The binder covers a surface of a bacterial PadR-domain transcription regulator where helices meet strands, with many arginines set among aromatic and acidic side chains.

Target sequence: MTQSQLDKIRLELRRGVLVLAVLASLKEAHYGYSLRKQLNDNGIEIDEGTLYPLIRRLAEQGLLDSEWQQGEGRERRYYQLSASGHSLLGQLTDEWQQLNGALSNLLGVKPEETA

Starting minibinder, 94 residues: MSEVIEKFIRLYERIAAAYPKSPKLLRKMRRVLELLVELIRSENIDEEALEDLFDDLMEYLFEIFFEDNGDIEVDEEQREFVRELEELFAEALQ

A model of the two together, with the target as the first chain:
């Protein structure tokens, strides 16, 4: 398998996780830099050409609230989950946990370390 | 140093000429550019502050694109502006 073929497969997996990661991060208000930093600190690297269009799409779907806030001599647009965004995050978290369980069975990894 | 500041100003002027219908966003972008110039001229390099200002510039640039396009997709000319801004930021960190 070439590196290019592997990169394409990795991209498919990452796209399924990226929306969930952005929604989870936006439980608290963030502006662009702080959001990108939080994602990077958690091992989710994303370029600006992917992140900004995704944020805009989520906001257009009513999943994010945004506002301009004045601070430190300049205005910044802050984002956070709307009520609909919180509801979707909950649903996607449940679905991810269900998928994680199913994948663990297929991969032969047992999550029996819970009480 | 003076050379990279001049390049940022010229790039901003090209963006402003290309998007004359976004005066509010351009003013916000210009204010961030002024802060970035002040930081570079101070010779007290705070990389975190520089990264924060760069991200604000980038965010305003995408907001200008979205306002102009009425859509989230960016065209090749817009991607070139993004690449040029990224190159200048890398130069400023040197």
């Amino acid at each position: 398998m070439t590196q290019s073929q592997l990169d394409k497969i990795r991209l498919e997996l990452r796209r399924g996780v990226l929306v969930l990661a952005v929604l989870a991060s936006l439980k608290e208000a963030h502006y662009g830099y702080s959001l990108r930093k939080q994602l990077n600190d958690n091992g989710i690297e994303i370029d600006e050409g992917t992140l900004y269009p995704l944020i805009r799409r989520l906001a257009e779907q009513g999943l994010l609230d945004s506002e301009w806030q004045q601070g430190e001599g300049r205005e910044r647009r802050y984002y956070q989950l709307s009520a609909s965004g919180h509801s979707l995050l909950g649903q996607l978290t449940d679905e991810w946990q269900q998928l994680n369980g199913a994948l663990s069975n297929l991969l032969g990894v047992k999550p029996e370390e819970t009480a | 140093m003076s050379e990279v500041i001049e390049k940022f100003i010229r790039l901003y002027e090209r963006i402003a000429a290309a998007y004359p219908k976004s005066p509010k966003l351009l003013r916000k972008m210009r204010r961030v550019l002024e802060l970035l110039v002040e930081l570079i001229r101070s010779e007290n390099i705070d990389e975190e502050a520089l990264e924060d200002l760069f991200d604000d510039l980038m965010e305003y640039l995408f907001e200008i694109f979205f306002e102009d396009n009425g859509d989230i997709e960016v065209d090749e000319e817009q991607r070139e502006f993004v690449r040029e801004l990224e190159e200048l930021f890398a130069e400023a960190l040197q």

All structures and binding effects here come from computation rather than measurement.

## Step 1: K28M

How would you describe the impact of K28M on binding?

Strongly negative, the prediction says. Binder Lys28, in helix 2, forms a salt bridge with target Glu75. Uncharged methionine cannot, and the variant has no reliable placement.

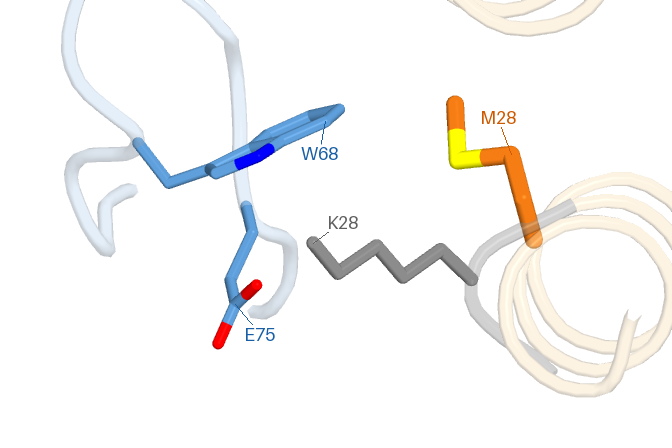
K28M overlaid on the earlier pose, with the old side chain gray, the new one orange, and target Trp68 and Glu75 blue. The close-ups each come from a single predicted structure, whose polar contacts are dashed; a bond that most other predictions lack is treated as absent in the text.

## Step 2: L53R

Suppose L53R were present. Would this become a poorer binder?

Yes, a poorer one is expected. Binder Leu53, in helix 3, rests against target Arg74. The new pose is uncertain, but an arginine here would plausibly repel that neighbor.

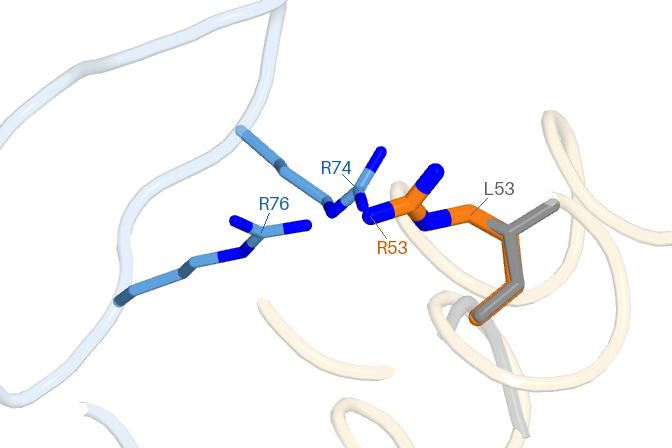
L53R overlaid on the earlier pose, near target Arg74 and Arg76.

## Step 3: E51I, F62K, F66Q

Do E51I, F62K and F66Q strengthen or weaken the complex?

They greatly weaken the modelled complex, leaving no dependable pose. Beforehand, binder Glu51 touches target Tyr33, Phe62 covers target Glu48, Gly49 and Tyr52, and Phe66 meets target Arg56. Losing two aromatic rings may matter, though no replacement is isolated.

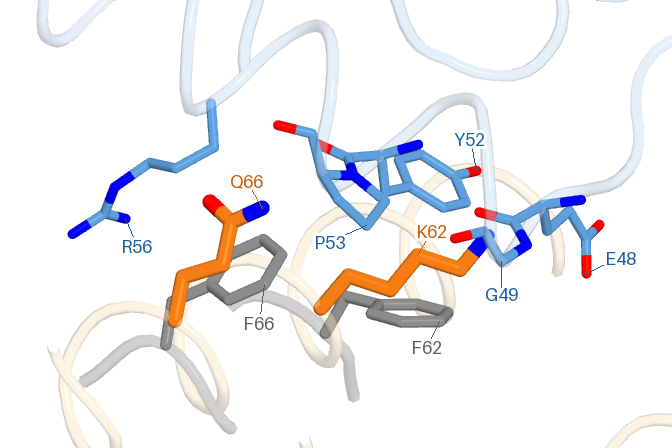
F62K and F66Q overlaid on the earlier pose, near target Glu48, Tyr52 and Arg56.

## Step 4: L25Q, D55I, E63Q

Are L25Q, D55I and E63Q bad news for binding?

Yes, very bad news in the prediction. Binder Leu25 has no lasting target contact, but Asp55 lies against target Tyr33 and Glu63 pairs with target Arg56 and Arg77. Removing two acids may explain why the variant cannot be placed reliably.

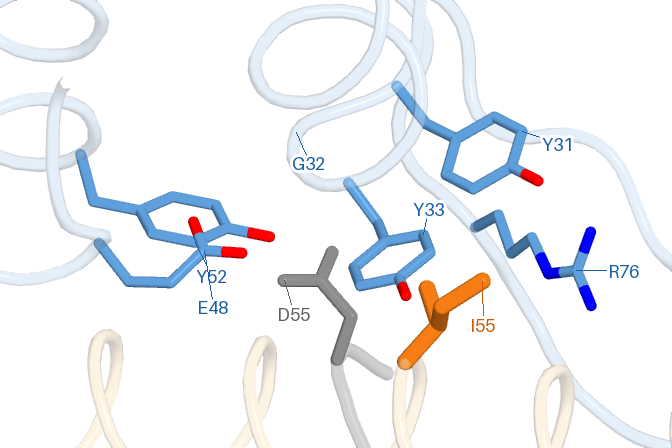
D55I with target Tyr33, Glu48 and Tyr52.

## Step 5: K28I

How's binding affected by K28I?

Very negatively, as computed. Isoleucine cannot keep the salt bridge to target Glu75, and no convincing pose emerges. Hydrophobic side chains seem unsuited to this position.

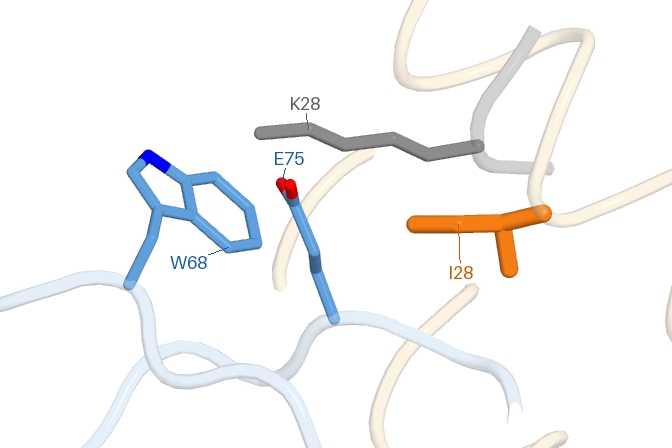
K28I overlaid on the earlier pose, near target Trp68 and Glu75.

## Step 6: K28E, D52E

What impact do K28E and D52E have on binding?

A negligible one is predicted, so the starting design stays. Binder Glu28 loses touch with target Glu75. Binder Glu52 keeps the aspartate's contacts with target Tyr33, Arg74 and Arg76 and adds a hydrogen bond to Tyr31, although it nears target Glu72. Gains and losses may cancel.

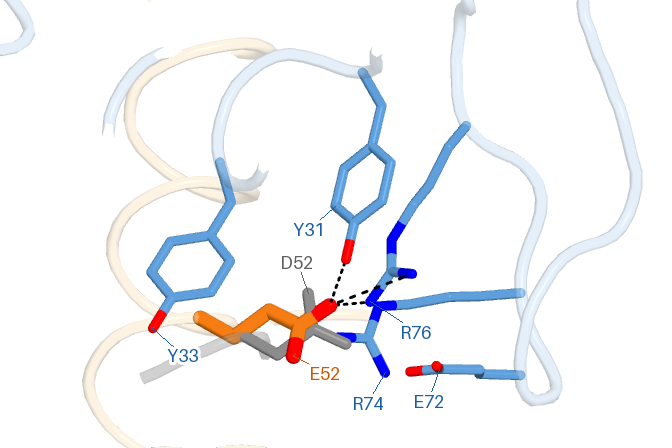
D52E with target Tyr31, Tyr33, Arg74 and Arg76.

## Step 7: L35Q, F66E

Suppose L35Q and F66E were present. Would binding be poorer?

No, it is predicted to be better, and both replacements carry forward. Binder Gln35 hydrogen-bonds to target Arg74, which leucine only leaned on. Binder Glu66 still lies against target Arg56 and adds a salt bridge, while binder Glu59 gains one to the same arginine. These arginines may prefer polar partners, though either replacement could account for the gain.

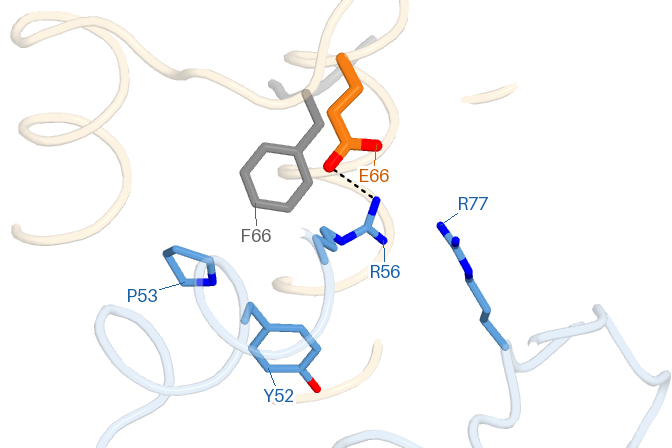
F66E with target Tyr52, Pro53 and Arg56.

## Step 8: E51M, F54S, D55V

Do E51M, F54S and D55V strengthen or weaken the complex?

They are expected to weaken it sharply. In the best design so far, binder Glu51 touches target Tyr33, Phe54 touches target Glu48, and Asp55 bonds with target Arg36 and Tyr52. The variant's pose is unresolved, but valine's side chain cannot make those polar bonds, which may contribute.

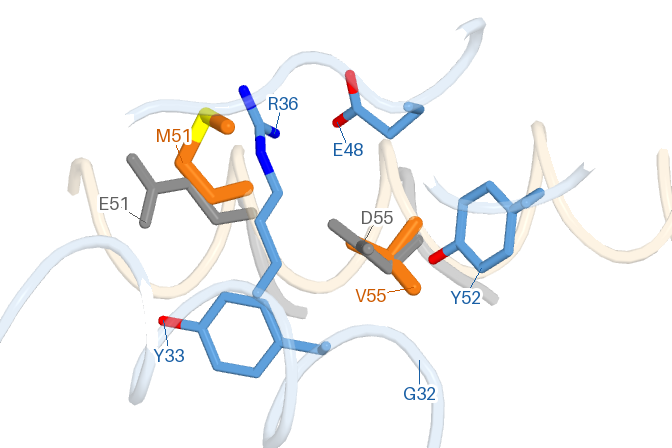
D55V and E51M with target Tyr33, Arg36 and Tyr52.

## Step 9: F89K

Is F89K bad news for binding?

No, the prediction is good news, and the replacement is kept. Binder Phe89, in helix 4, makes no consistent target contact, whereas lysine forms a salt bridge with target Glu48. Binder Glu51 also gains one with target Arg36. These gains apparently outweigh the lysine's closeness to that positive arginine.

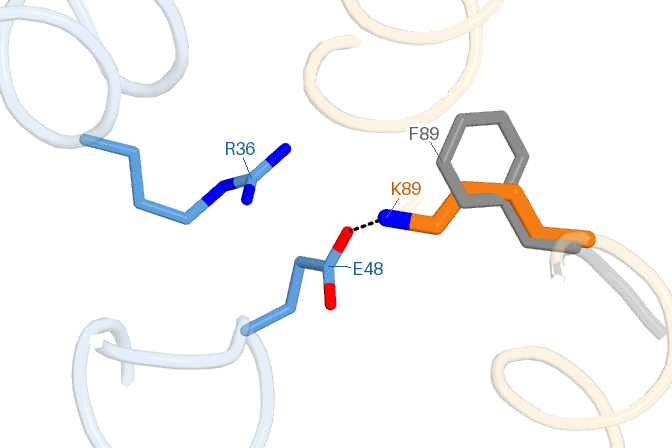
F89K with target Arg36 and Glu48.

## Step 10: E51D, D56E, F62Y

How's binding affected by E51D, D56E and F62Y?

Positively, as modelled, and all three carry forward. Binder Asp51 stays against target Tyr33 but loses the bridge to Arg36. Binder Glu56 keeps the bridge to target Arg74, gives up Arg76 and hydrogen-bonds to the backbone of target Glu75. Binder Tyr62 extends the ring's contacts from target Tyr52 and Pro53 to Arg56. Adjusting reach while preserving charge may improve the fit, but the credit cannot be divided.

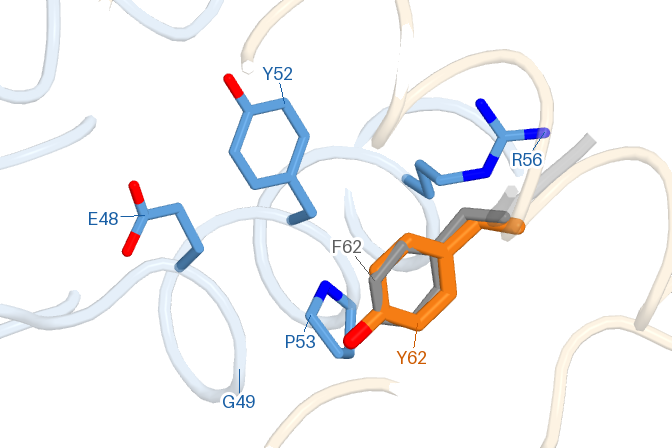
F62Y with target Tyr52, Pro53 and Arg56.

## Step 11: K28L, E86D

How would you describe the impact of K28L and E86D?

Heavily negative for predicted binding, with no trustworthy pose. Leucine forfeits the salt bridge to target Glu75. Binder Glu86 hydrogen-bonds to the backbone of target Glu48 and Gly49, which the shorter aspartate may not reach.

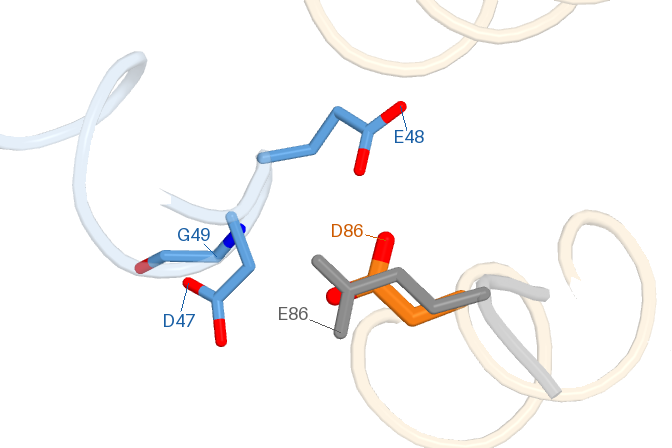
E86D overlaid on the earlier pose, near target Asp47, Glu48 and Gly49.

## Step 12: F54M, E63R

Suppose F54M and E63R were present. Would this become a poorer binder?

Yes, a far poorer one is predicted. Binder position 54 only grazes target Glu48 either way. Binder Glu63 brushes target Arg56 and Trp68, while its replacement settles against Trp68 but approaches target Arg77, a possible source of repulsion. Binder Asp52 also loses its hold on target Tyr31.

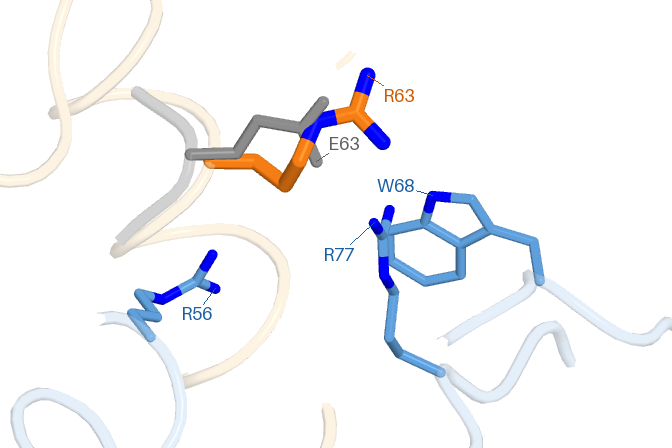
E63R with target Arg56, Trp68 and Arg77.

## Step 13: K89R

Does K89R strengthen or weaken the complex?

It weakens the computed complex considerably. Like lysine, arginine pairs with target Glu48 and sits near target Arg36, so the local contacts do not explain the drop. Binder Asp52 loses contact with target Tyr33 and a backbone hydrogen bond to Arg74, suggesting a wider shift.

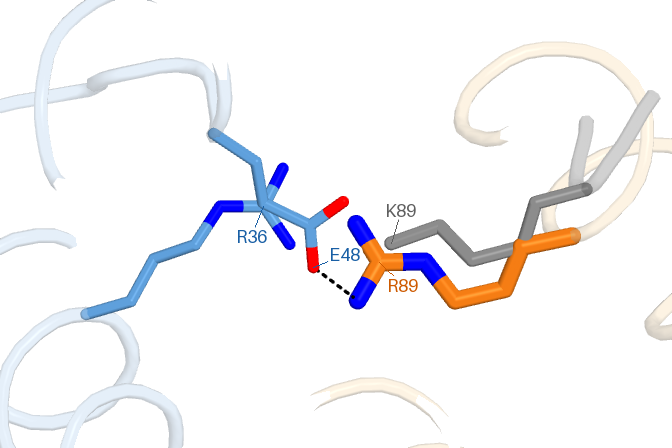
K89R with target Arg36 and Glu48.

## Step 14: D52N, Y62L, E73Q

Are D52N, Y62L and E73Q bad news for binding?

Yes, predicted binding is much worse, and the placement becomes uncertain. Neutral amides cannot form the salt bridges of binder Asp52 to target Arg74 and Arg76, or of binder Glu73 to target Arg57. Leucine also removes the ring lying over target Tyr52, Pro53 and Arg56. Any of these losses could matter.

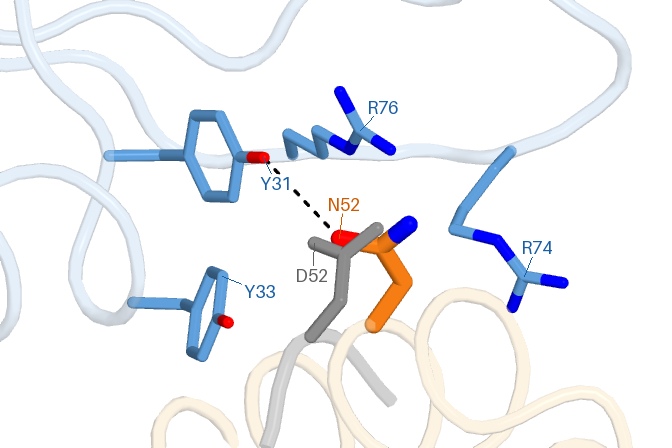
D52N with target Tyr31, Tyr33, Arg74 and Arg76.

## Step 15: Q35M, D52E, E59Q

How's binding affected by Q35M, D52E and E59Q?

Very negatively, by prediction. Binder Met35 makes fuller contact with target Arg74 than glutamine does, but Glu52 loses the salt bridge to it. Binder Gln59 still touches target Tyr52 and Trp68, yet lacks the glutamate's bridge to Arg56 and hydrogen bond to Tyr79. The added packing probably cannot repay these losses.

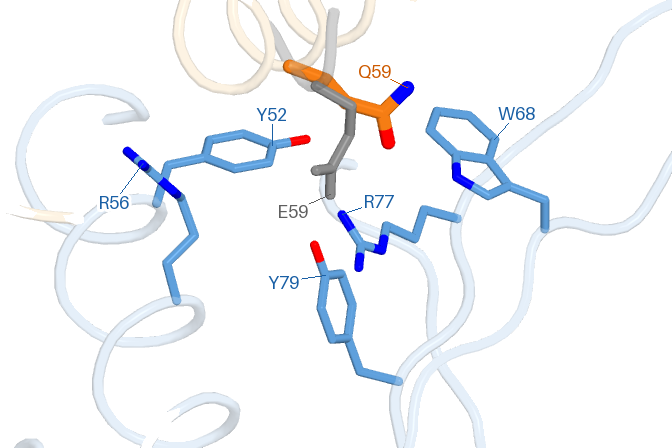
E59Q with target Tyr52, Arg56, Trp68 and Tyr79.

## Step 16: E56M, E59A, E73D

What impact do E56M, E59A and E73D have on binding?

A strongly negative one is expected, and no clear pose remains. Methionine removes the charge facing target Arg74, alanine removes most of a side chain that reaches target Tyr52, Arg56, Trp68, Arg77 and Tyr79, and aspartate shortens the partner of target Arg57. Their separate effects are unknown.

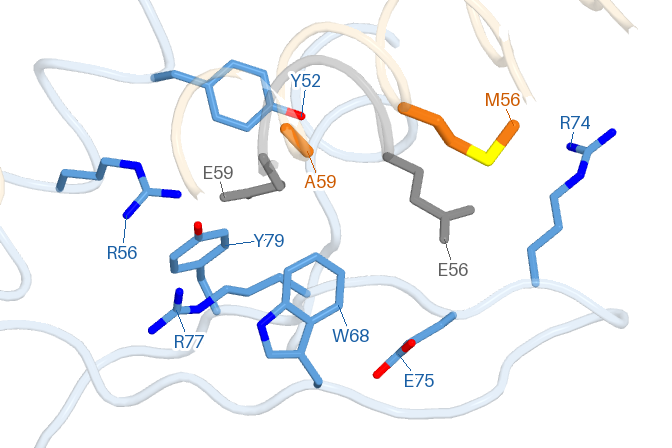
E59A and E56M with target Arg56, Arg74 and Tyr79.

## Step 17: D52W, Y60K, K89F

Suppose D52W, Y60K and K89F were present. Would binding be poorer?

Yes, far poorer as modelled, without a credible placement. The binder loses the acid paired with target Arg74 and Arg76, the tyrosine that meets target Trp68 and Glu75, and the lysine paired with target Glu48. Bulky tryptophan may also crowd the interface.

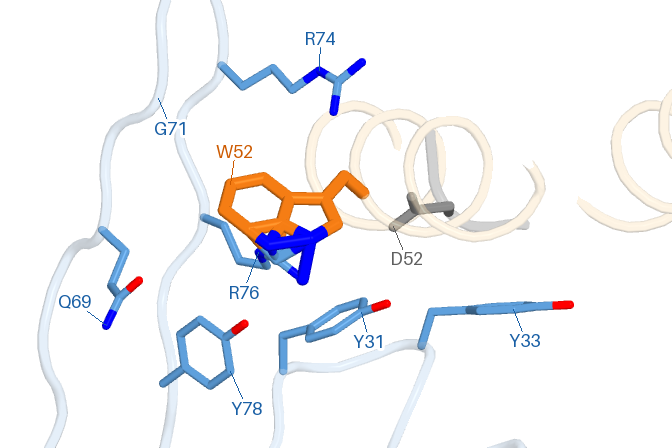
D52W with target Tyr31, Tyr33, Arg74 and Arg76.

## Step 18: E48D

Does E48D, at the binder's own Glu48, strengthen or weaken the complex?

It markedly weakens the predicted complex. Either acid only skims target Tyr33 and Lys37, so direct contacts offer little explanation. Elsewhere, binder Asp52 lets go of target Tyr31 and binder Leu53 leaves target Arg74, hinting at an indirect effect.

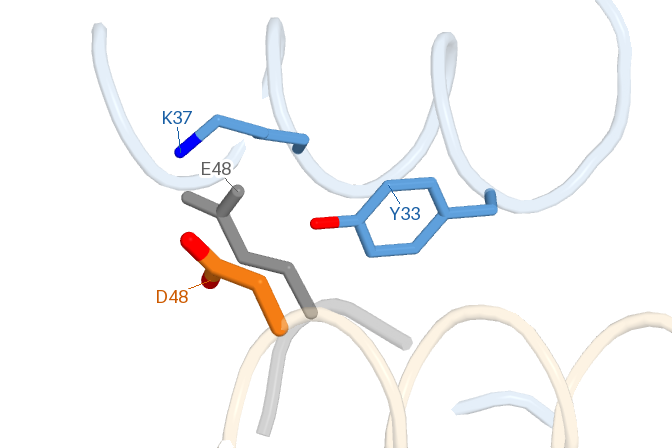
Binder E48D with target Tyr33 and Lys37.

## Step 19: Y62L, I72M

Are Y62L and I72M bad news for binding?

Yes, the computed loss is large. Binder Tyr62 lies across target Tyr52, Pro53 and Arg56, while Ile72, in a binder loop, touches target Arg56 and Glu60. The new shapes may fit less well, but the pose is too uncertain to tell.

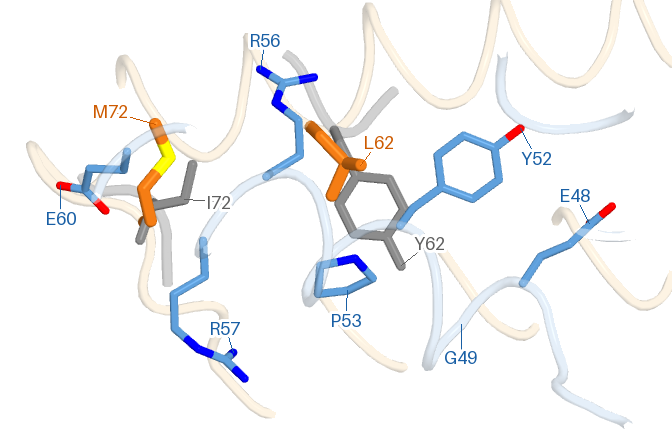
Y62L and I72M overlaid on the earlier pose, near target Tyr52, Pro53, Arg56 and Glu60.

## What this target wants

The best design overall comes from step 10 and carries L35Q, E51D, D56E, F62Y, F66E and F89K. It is predicted to bind far better than the start, with a confidently modelled interface.

Final sequence: MSEVIEKFIRLYERIAAAYPKSPKLLRKMRRVLEQLVELIRSENIDEEALDDLFDELMEYLYEIFEEDNGDIEVDEEQREFVRELEELKAEALQ

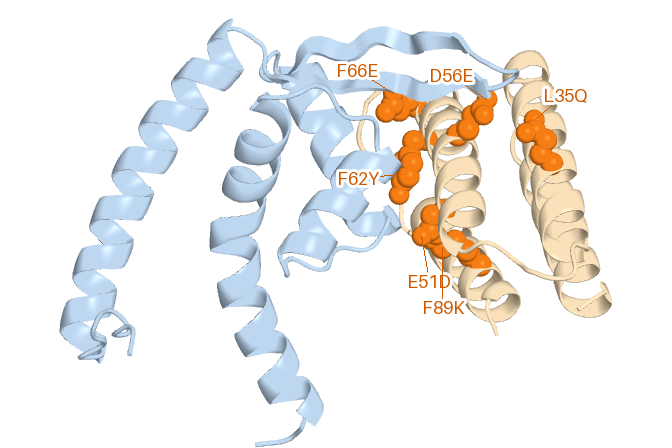
The final complex, with the target pale blue, the binder pale orange and side chains that differ from the start as orange spheres.

The predictions favor a binder whose helix 3 presents acids to the target's arginines. Binder Asp52 pairs with target Arg74 and Arg76, Glu56 with target Arg74, and Glu59 and Glu66 with target Arg56. From the loop, Glu73 reaches target Arg57. Binder Asp55 and Glu86 add hydrogen bonds to the target's backbone.

Packing comes from aromatic binder residues, Tyr60 against target Trp68 and Tyr62 against target Tyr52 and Pro53, supported by the binder's hydrophobic Leu53, Met58 and Ile72. Lysines at binder positions 28 and 89 suit target Glu75 and Glu48, respectively, although the first pairing is dispensable when K28E comes with D52E.

The predictions argue against hydrophobic residues at binder position 28, positive charges at 53 or 63, and combinations that strip out interface acids or the ring at 62. Much of this evidence comes from grouped replacements, so it says more about patterns than about single residues. Even preserving charge is no guarantee, since K89R and binder E48D each sharply reduce predicted binding on their own.